# Designing a minibinder against a DUF3052 protein

Target, a DUF3052 domain-containing protein from Actinomycetaceae: MSGSTAGEAYGFTQGAIVQEFGYDDDVAFELREGIETATGVELEDEDYRGAADGVLAWWRSDDGDVDDLTDYLVDVAASLDSDGAVVWLVVPAAREKLHVPTDDVNDAAKTAGMSVTRSMGVGVHWTAYRVTVSRSR

Starting minibinder, 71 residues: MSEEELSESERNRLRKVNRRRILKELFTAEERKRIFRKFLPQELGELFRLVEEGGMSEEEFRRKVKRLLAQ

A model of the two together, with the target as the first chain:
Amino acid sequence: MSGSTAGEAYGFTQGAIVQEFGYDDDVAFELREGIETATGVELEDEDYRGAADGVLAWWRSDDGDVDDLTDYLVDVAASLDSDGAVVWLVVPAAREKLHVPTDDVNDAAKTAGMSVTRSMGVGVHWTAYRVTVSRSR
Amino acid sequence: MSEEELSESERNRLRKVNRRRILKELFTAEERKRIFRKFLPQELGELFRLVEEGGMSEEEFRRKVKRLLAQ
């Protein structure tokens, strides 16, 4: 297999600048590696101040409540300034101690002016949600 | 049950904030990219735990990480 299937499944393409938020020692290395393989570019960290084509954001239930998650989504979405930008919010799967309920993700996204358009498993420990801006213009 | 000054959740949040502070203060953005590429997240976590448990100072952590990046 030449290209990374994980990176392509997340909609990241060659040359895309992806900013990562919420990195810690529990993140799924293969997802990070897969995205970097698909883009050919190292992920930017939270200090990046340029334009980004997408966001990879990690969030656990001990990072805050649903109001904090709403604020987090507003902040990471504000980093994007291109049409078609992709936000992936990655939370611990339902079986995990730090699980984030799907209803909280949906509620936070809605409050932030966004909507969840896809979900998929990342290994056995994480669930990834694709979150997009709810714009009709 | 004894009185707690901080919950487990609050301690975990502060730990994460402090790890990000250390990376930001001790390394350039380019060095941080190299760190995240060089180390598996668990390996980096082990190094941070040495600092957190008092087995290594932040300056010793900086020197050790820079040495490992040079290899």

The site consists mostly of acidic loops: target Asp24 and Asp25, the stretch from Glu42 to Asp47, and a helical pair, Asp62 and Asp63. Target Tyr23, Val27 and Phe29 offer a hydrophobic patch. The binder faces the site with its first three helices.

All structures and effects on binding here are computed, reflecting a prediction model's assessment of the interface, and none is measured. Each design is made from the baseline, the best design so far. Changes are always in the binder, and residues belong to the binder unless marked as the target's.

## Helix 1 and the aspartate pairs

Does p.Ser9Phe with p.Arg15Pro favour or disfavour binding? Ser9 hydrogen-bonds to the backbone of target Asp62, and Arg15 forms a salt bridge with target Asp24.

Result: The pair is predicted to disfavour binding, and no reliable pose emerges. Proline removes a positive charge and probably distorts helix 1, though the bulky phenylalanine may contribute.

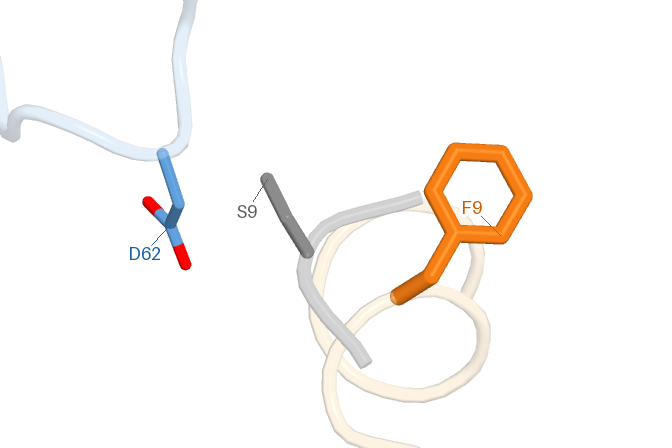
The p.Ser9Phe change near target Asp62, overlaid on the earlier pose, with the old side chain gray, the new one orange and the target blue. Each close-up shows one of several predicted models, with close polar atoms joined by dashes; the discussion ignores those that don't recur across predictions.

Do p.Ser9Ala and p.Gln42Tyr leave affinity intact? Ser9 has its hydrogen bond to target Asp62, while Gln42, in helix 3, only grazes target Asp25.

Result: Predicted affinity actually increases, and both changes enter the baseline. Ala9 rests against target Asp62, and Tyr42 remains marginal. Alanine's preference for helices may outweigh the lost hydrogen bond, but neither change is tested alone.

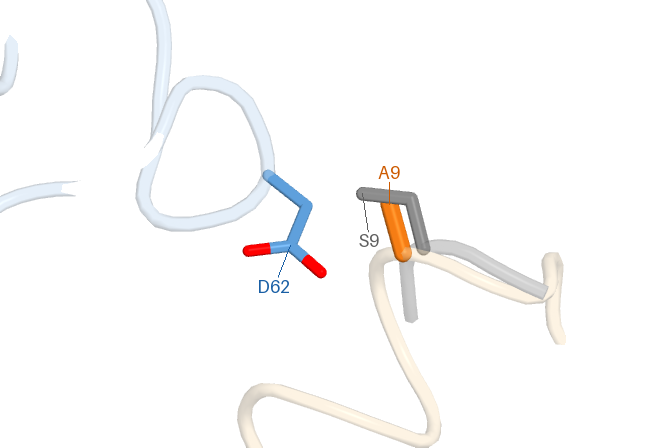
The p.Ser9Ala change beside target Asp62.

Does a design with p.Arg13His, p.Lys16Ala, p.Leu44Glu and p.Arg49Leu outperform the baseline? Arg13 lies against target Asp63; Lys16 touches target Asp24 and bridges target Asp62 and Asp63. In helix 3, Leu44 brushes target Tyr23 and Arg49 pairs with target Asp25.

Result: No, it is predicted to underperform badly, with no dependable pose. Removing three basic side chains and adding an acid likely weakens attraction to this acidic site.

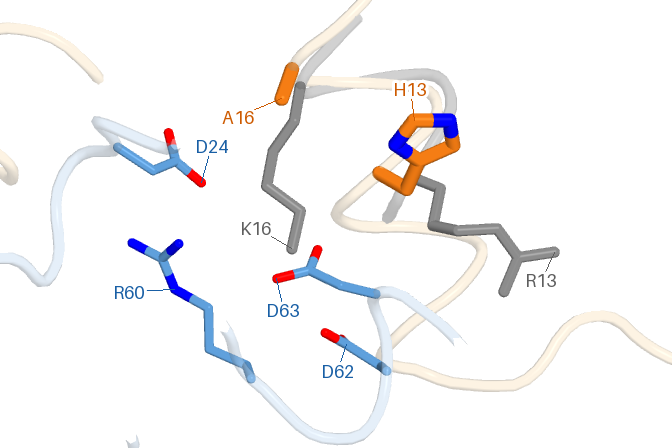
The p.Arg13His and p.Lys16Ala changes on the earlier pose, with target Asp24, Arg60, Asp62 and Asp63.

Is there any binding benefit from p.Asn12Arg, p.Lys16Arg, p.Phe36Tyr and p.Arg49Glu? Asn12 hydrogen-bonds to target Asp62, Lys16 bridges target Asp62 and Asp63, Phe36 in helix 2 leans on target Tyr23, and Arg49 pairs with target Asp25.

Result: None; the set is a large predicted liability. The binder cannot be placed with confidence. One plausible cause is the charge reversal at position 49, which would set an acid opposite target Asp25.

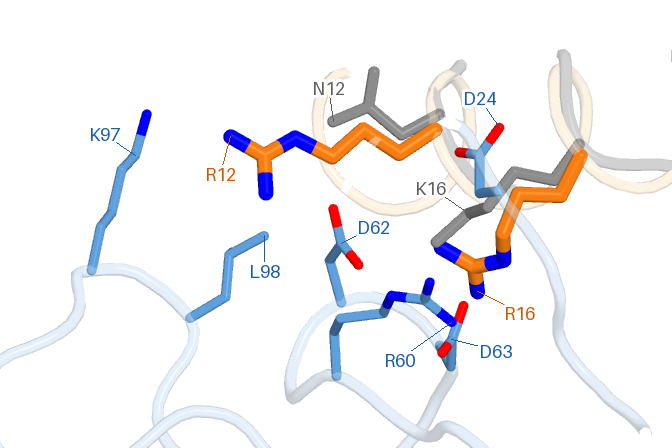
The p.Lys16Arg and p.Asn12Arg changes on the earlier pose, near target Asp24, Arg60, Asp62, Asp63 and Lys97.

## The acidic loop and the hydrophobic patch

Does the binder lose or gain affinity with p.Arg32Met and p.Leu40Ala? Arg32, in helix 2, bridges target Asp45 and Asp47, while Leu40, in the following loop, sits against target Phe29.

Result: It loses a great deal of predicted affinity and has no convincing pose. Methionine cannot form salt bridges and alanine covers less of a ring, so either loss could matter.

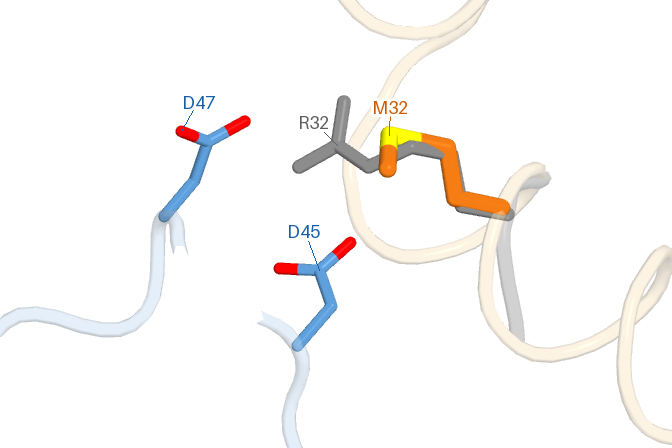
The p.Arg32Met change on the earlier pose, with target Asp45 and Asp47.

Would p.Arg13Lys, p.Lys16Arg, p.Lys33Thr and p.Pro41Val be expected to raise or lower binding? Arg13 and Lys16 meet the target's Asp62–Asp63 pair. Lys33 touches target Glu42 and bridges target Glu44. Pro41, at the start of helix 3, nestles among target Tyr23, Asp25, Val27 and Phe29.

Result: Lower it, the prediction says, and the binder adopts a different pose. Lys13 bridges target Asp62 and Asp63, Arg16 has no lasting partner, Thr33 grazes target Val74, and Val41 meets target Phe21 and Asp75. Losing proline's fit or the Lys33 bridge may permit the shift.

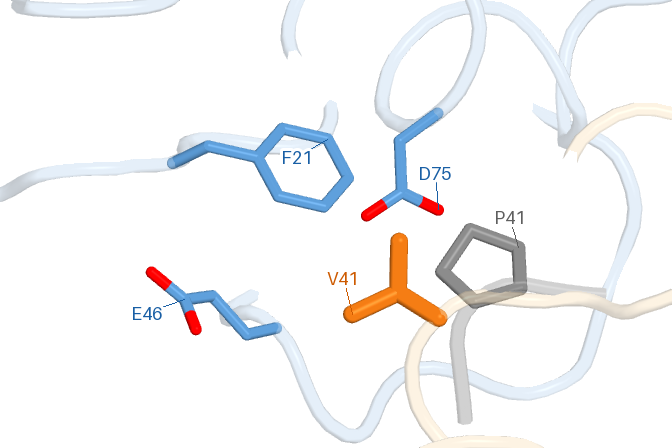
The p.Pro41Val change with target Phe21, Glu46 and Asp75, the old binder overlaid on the new pose.

Do p.Arg13Met, p.Lys33Arg, p.Arg49Glu and p.Glu58Arg favour or disfavour binding? Arg13 touches target Asp63, Lys33 bridges target Glu44, and Arg49 bridges target Asp25. Glu58, in helix 4, makes no consistent contact.

Result: They strongly disfavour predicted binding, leaving the pose uncertain. An arginine added away from the interface probably cannot replace positive charges lost within it.

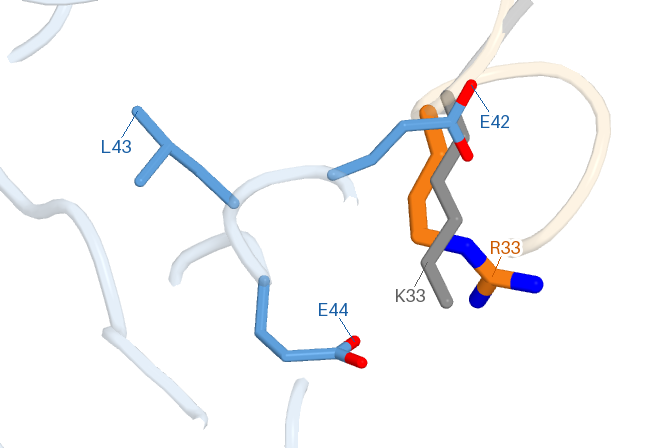
The p.Lys33Arg change on the earlier pose, beside target Glu42, Leu43 and Glu44.

Is affinity intact after p.Arg15Lys, p.Arg19Tyr, p.Arg32Tyr and p.Lys33Ala? All four original residues form salt bridges: Arg15 with target Asp24, Arg19 with target Asp24 and Asp25, Arg32 with target Asp45 and Asp47, and Lys33 with target Glu44.

Result: No, computed affinity drops sharply, and no trustworthy pose remains. Only position 15 keeps its charge, so both helices probably lose much of their electrostatic hold.

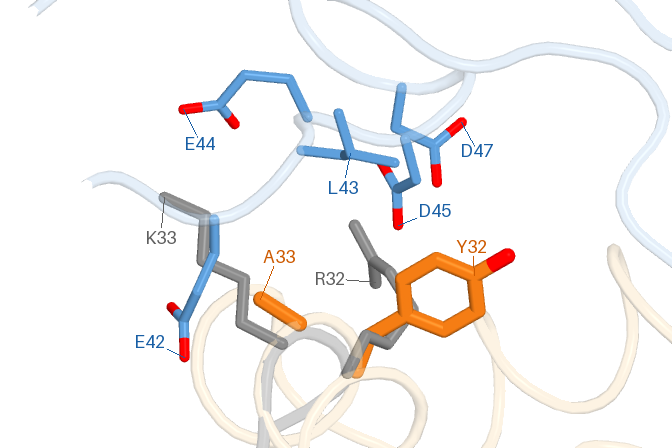
The p.Arg32Tyr and p.Lys33Ala changes on the earlier pose, facing target Glu42, Glu44, Asp45 and Asp47.

Does a design with p.Arg20Leu, p.Phe36Met, p.Leu44Ser and p.Arg49Val outperform the baseline? Arg20 bridges target Glu46, Phe36 rests on target Tyr23, Leu44 skims that ring, and Arg49 bridges target Asp25.

Result: No, its modelled binding falls far short, without a settled pose. The likely cost is losing both arginines' salt bridges, perhaps along with cover for target Tyr23.

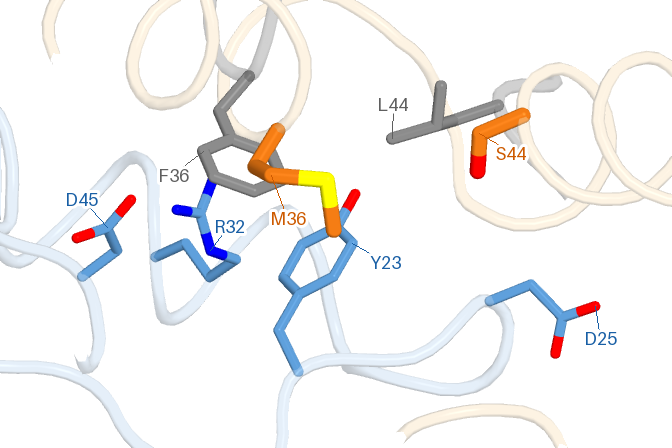
The p.Phe36Met and p.Leu44Ser changes on the earlier pose, with target Tyr23, Asp25, Arg32 and Asp45.

## Around target Asp24 and Asp25

Is there any binding benefit from p.Lys16Arg and p.Tyr42Glu? Lys16 touches target Asp24 and bridges target Asp62 and Asp63, close to the like charge of target Arg60. Tyr42 hardly reaches target Asp25.

Result: Yes, a large predicted benefit, and both changes join the baseline. Arg16 keeps lysine's contacts and also lies against target Arg60. Glu42 stays peripheral, while Leu44 now settles onto target Tyr23.

Arginine's flat, charged end may suit this cluster, where nearby acids could offset repulsion from target Arg60. Glutamate may stabilise the start of helix 3. Neither is isolated, and Arg16's presence in two earlier losing designs shows that it guarantees nothing.

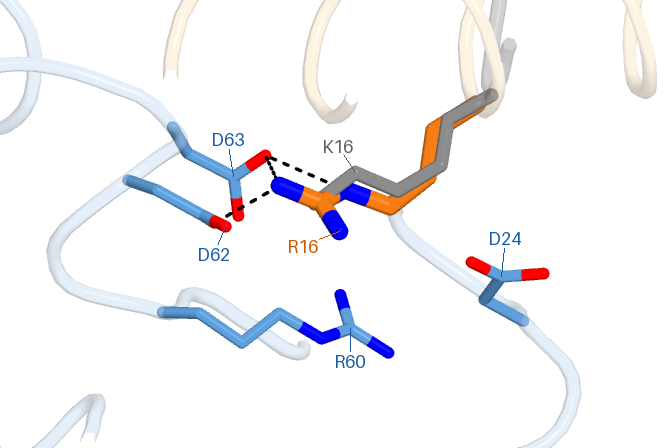
The p.Lys16Arg change among target Asp24, Arg60, Asp62 and Asp63.

Does the binder lose or gain affinity with p.Arg16Trp and p.Pro41Tyr? Arg16 bridges target Asp62 and Asp63, and Pro41 sits in the target's hydrophobic patch.

Result: It loses heavily in predicted affinity, and its placement is unresolved. Tryptophan removes the charge, and both large rings may crowd their surroundings.

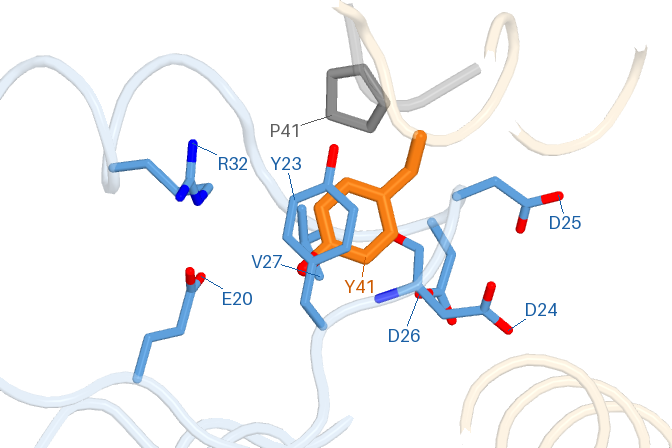
The p.Pro41Tyr change on the earlier pose, near target Tyr23, Asp24, Asp25 and Val27.

Would p.Ala9Gly, p.Asn12Glu, p.Lys24Gly and p.Leu40Met be expected to raise or lower binding? Ala9 and Asn12 contact target Asp62, Lys24 bridges target Asp47, and Leu40 touches target Phe29.

Result: Lower it greatly, by prediction. Gly9, Glu12 and Gly24 retain only faint contacts, and Leu44 loses its packing against target Tyr23, although Met40 still meets target Phe29. The glycines may loosen helix 1, while Glu12 probably repels target Asp62.

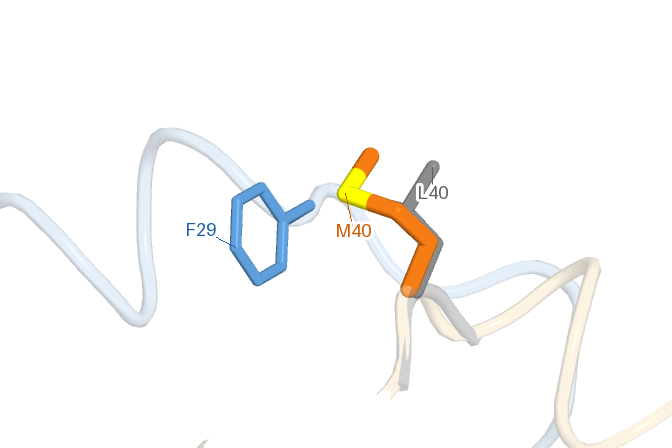
The p.Leu40Met change beside target Phe29.

Do p.Arg13Thr, p.Arg37His, p.Pro41Val and p.Glu42Arg favour or disfavour binding? Arg13 touches target Asp63, Arg37 bridges target Glu42, and Pro41 occupies the hydrophobic patch. The binder's own Glu42 brushes target Asp25.

Result: They strongly disfavour modelled binding, and no credible pose is found. Removing two interface arginines while reshaping the contact at position 41 may explain this.

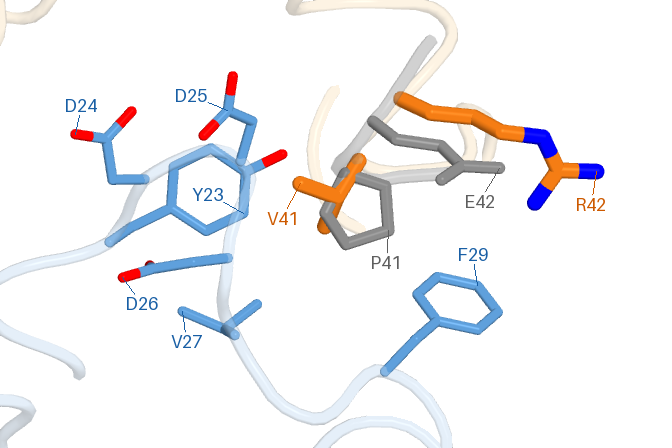
The p.Pro41Val and p.Glu42Arg changes near target Tyr23, Asp25, Val27 and Phe29.

## Helix 2 beside target Tyr23

Do p.Asn12Arg, p.Phe36Lys, p.Glu46Arg and p.Gly54Ala leave affinity intact? Asn12 hydrogen-bonds to target Asp62, and Phe36 leans on target Tyr23. Glu46 in helix 3 and Gly54 in a loop have no regular target partner.

Result: Predicted affinity actually increases, and all four changes enter the baseline. Arg12 forms a salt bridge with target Asp62, despite nearby target Lys97. Lys36 lies along target Tyr23 and target Arg32, while Arg46 and Ala54 remain without partners. Elsewhere, Glu30 approaches the like charge of target Glu42, and Lys24 is no longer close to target Arg49. The new bridge and greater positive charge may both help, but no single change can be credited.

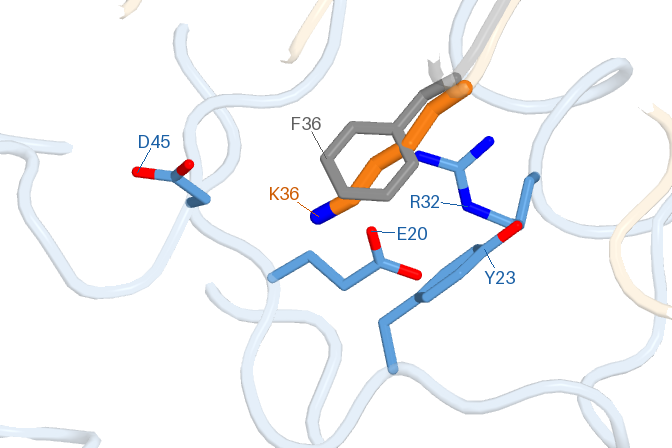
The p.Phe36Lys change with target Glu20, Tyr23, Arg32 and Asp45.

Does a design with p.Lys36Trp and p.Arg49Asn outperform the baseline? Lys36 contacts target Tyr23 and target Arg32, and Arg49 bridges target Asp25.

Result: No, it is predicted to underperform by a wide margin, with no reliable pose. Tryptophan may fit poorly, and asparagine cannot preserve the salt bridge.

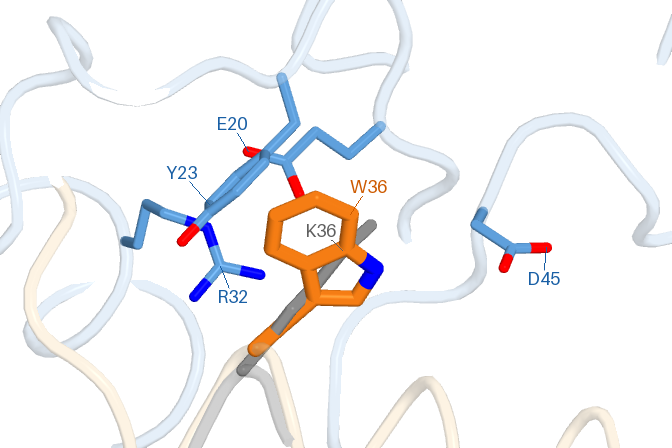
The p.Lys36Trp change on the earlier pose, with target Glu20, Tyr23, Arg32 and Asp45.

Is there any binding benefit from p.Arg13Met, p.Lys33Arg, p.Lys36Arg and p.Lys66Arg? Arg13 touches target Asp63, Lys33 bridges target Glu44, and Lys36 lies along target Tyr23. Lys66, in helix 4, has no stable contact.

Result: None; the set is a predicted liability. Arg33 keeps lysine's contacts and Arg66 stays unpartnered. Arg36 adds bridges to target Glu20 and Glu46, and Arg20 gains one to target Asp47. However, Met13 loses contact, Arg16 gives up its bridge to target Asp62 and its packing against target Arg60, and binder Arg32 no longer bridges target Asp47. The new interactions apparently fail to repay those lost.

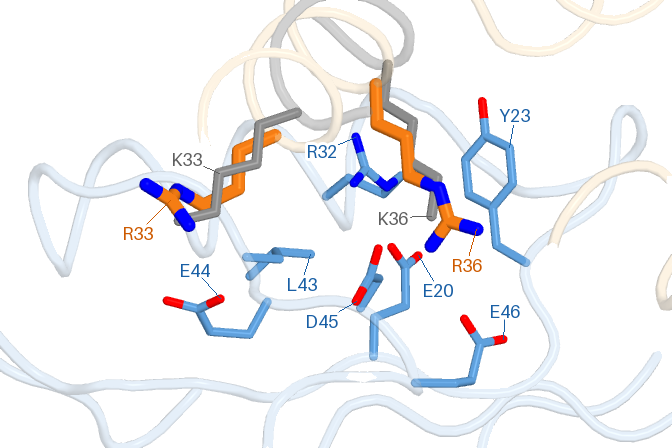
The p.Lys36Arg and p.Lys33Arg changes near target Glu20, Tyr23, Glu44 and Glu46.

Does the binder lose or gain affinity with p.Lys36Phe and p.Glu42Gln, both returns to starting residues? Lys36 contacts target Tyr23 and target Arg32, while binder Glu42 grazes target Asp25.

Result: It loses much predicted affinity. Phe36 touches only target Tyr23, Gln42 remains marginal, and Glu30 is no longer near target Glu42. These modest contact differences do not explain so large a drop.

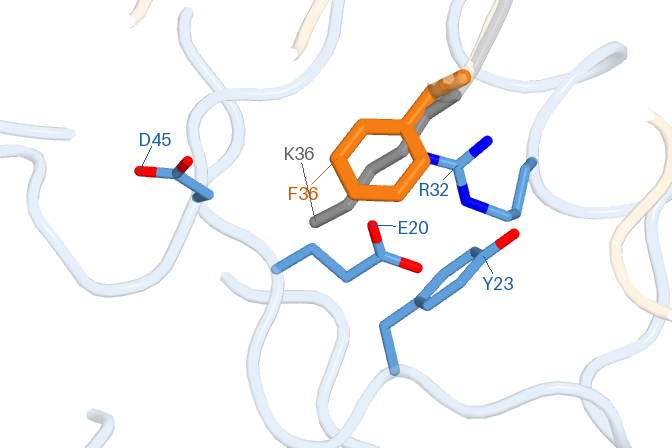
The p.Lys36Phe change with target Glu20, Tyr23, Arg32 and Asp45.

## The whole interface

The best design carries p.Ser9Ala, p.Asn12Arg, p.Lys16Arg, p.Phe36Lys, p.Gln42Glu, p.Glu46Arg and p.Gly54Ala. Its predicted binding is far better than the starting design's, and its interface is modelled with confidence.

Final sequence: MSEEELSEAERRRLRRVNRRRILKELFTAEERKRIKRKFLPEELGRLFRLVEEAGMSEEEFRRKVKRLLAQ

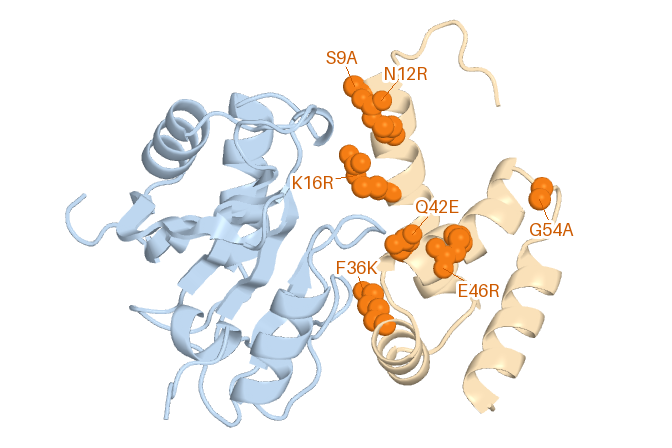
The final complex, with the target pale blue, the binder pale orange and side chains that differ from the start as orange spheres.

The predictions favour positive side chains matched to each acidic cluster. Arg12, Arg13 and Arg16 face target Asp62 and Asp63. Arg15, Arg19 and Arg49 engage the target's Asp24–Asp25 pair. Arg20, Lys24, Arg32, Lys33 and Arg37 line the target's Glu42–Asp47 loop.

They also favour nonpolar Leu40, Pro41 and Leu44 on the hydrophobic patch, a small alanine at position 9, and Lys36 together with binder Glu42. Because every design combines changes, these individual preferences remain inferences.

The predictions argue against removing interface charges, especially Arg49, since every design replacing it lacks a reliable pose. They also discourage replacing Arg13 or Pro41, putting proline or glycine into helix 1, and introducing large rings at positions 16, 36 or 41. Extra salt bridges are not favoured when they come at the cost of established ones.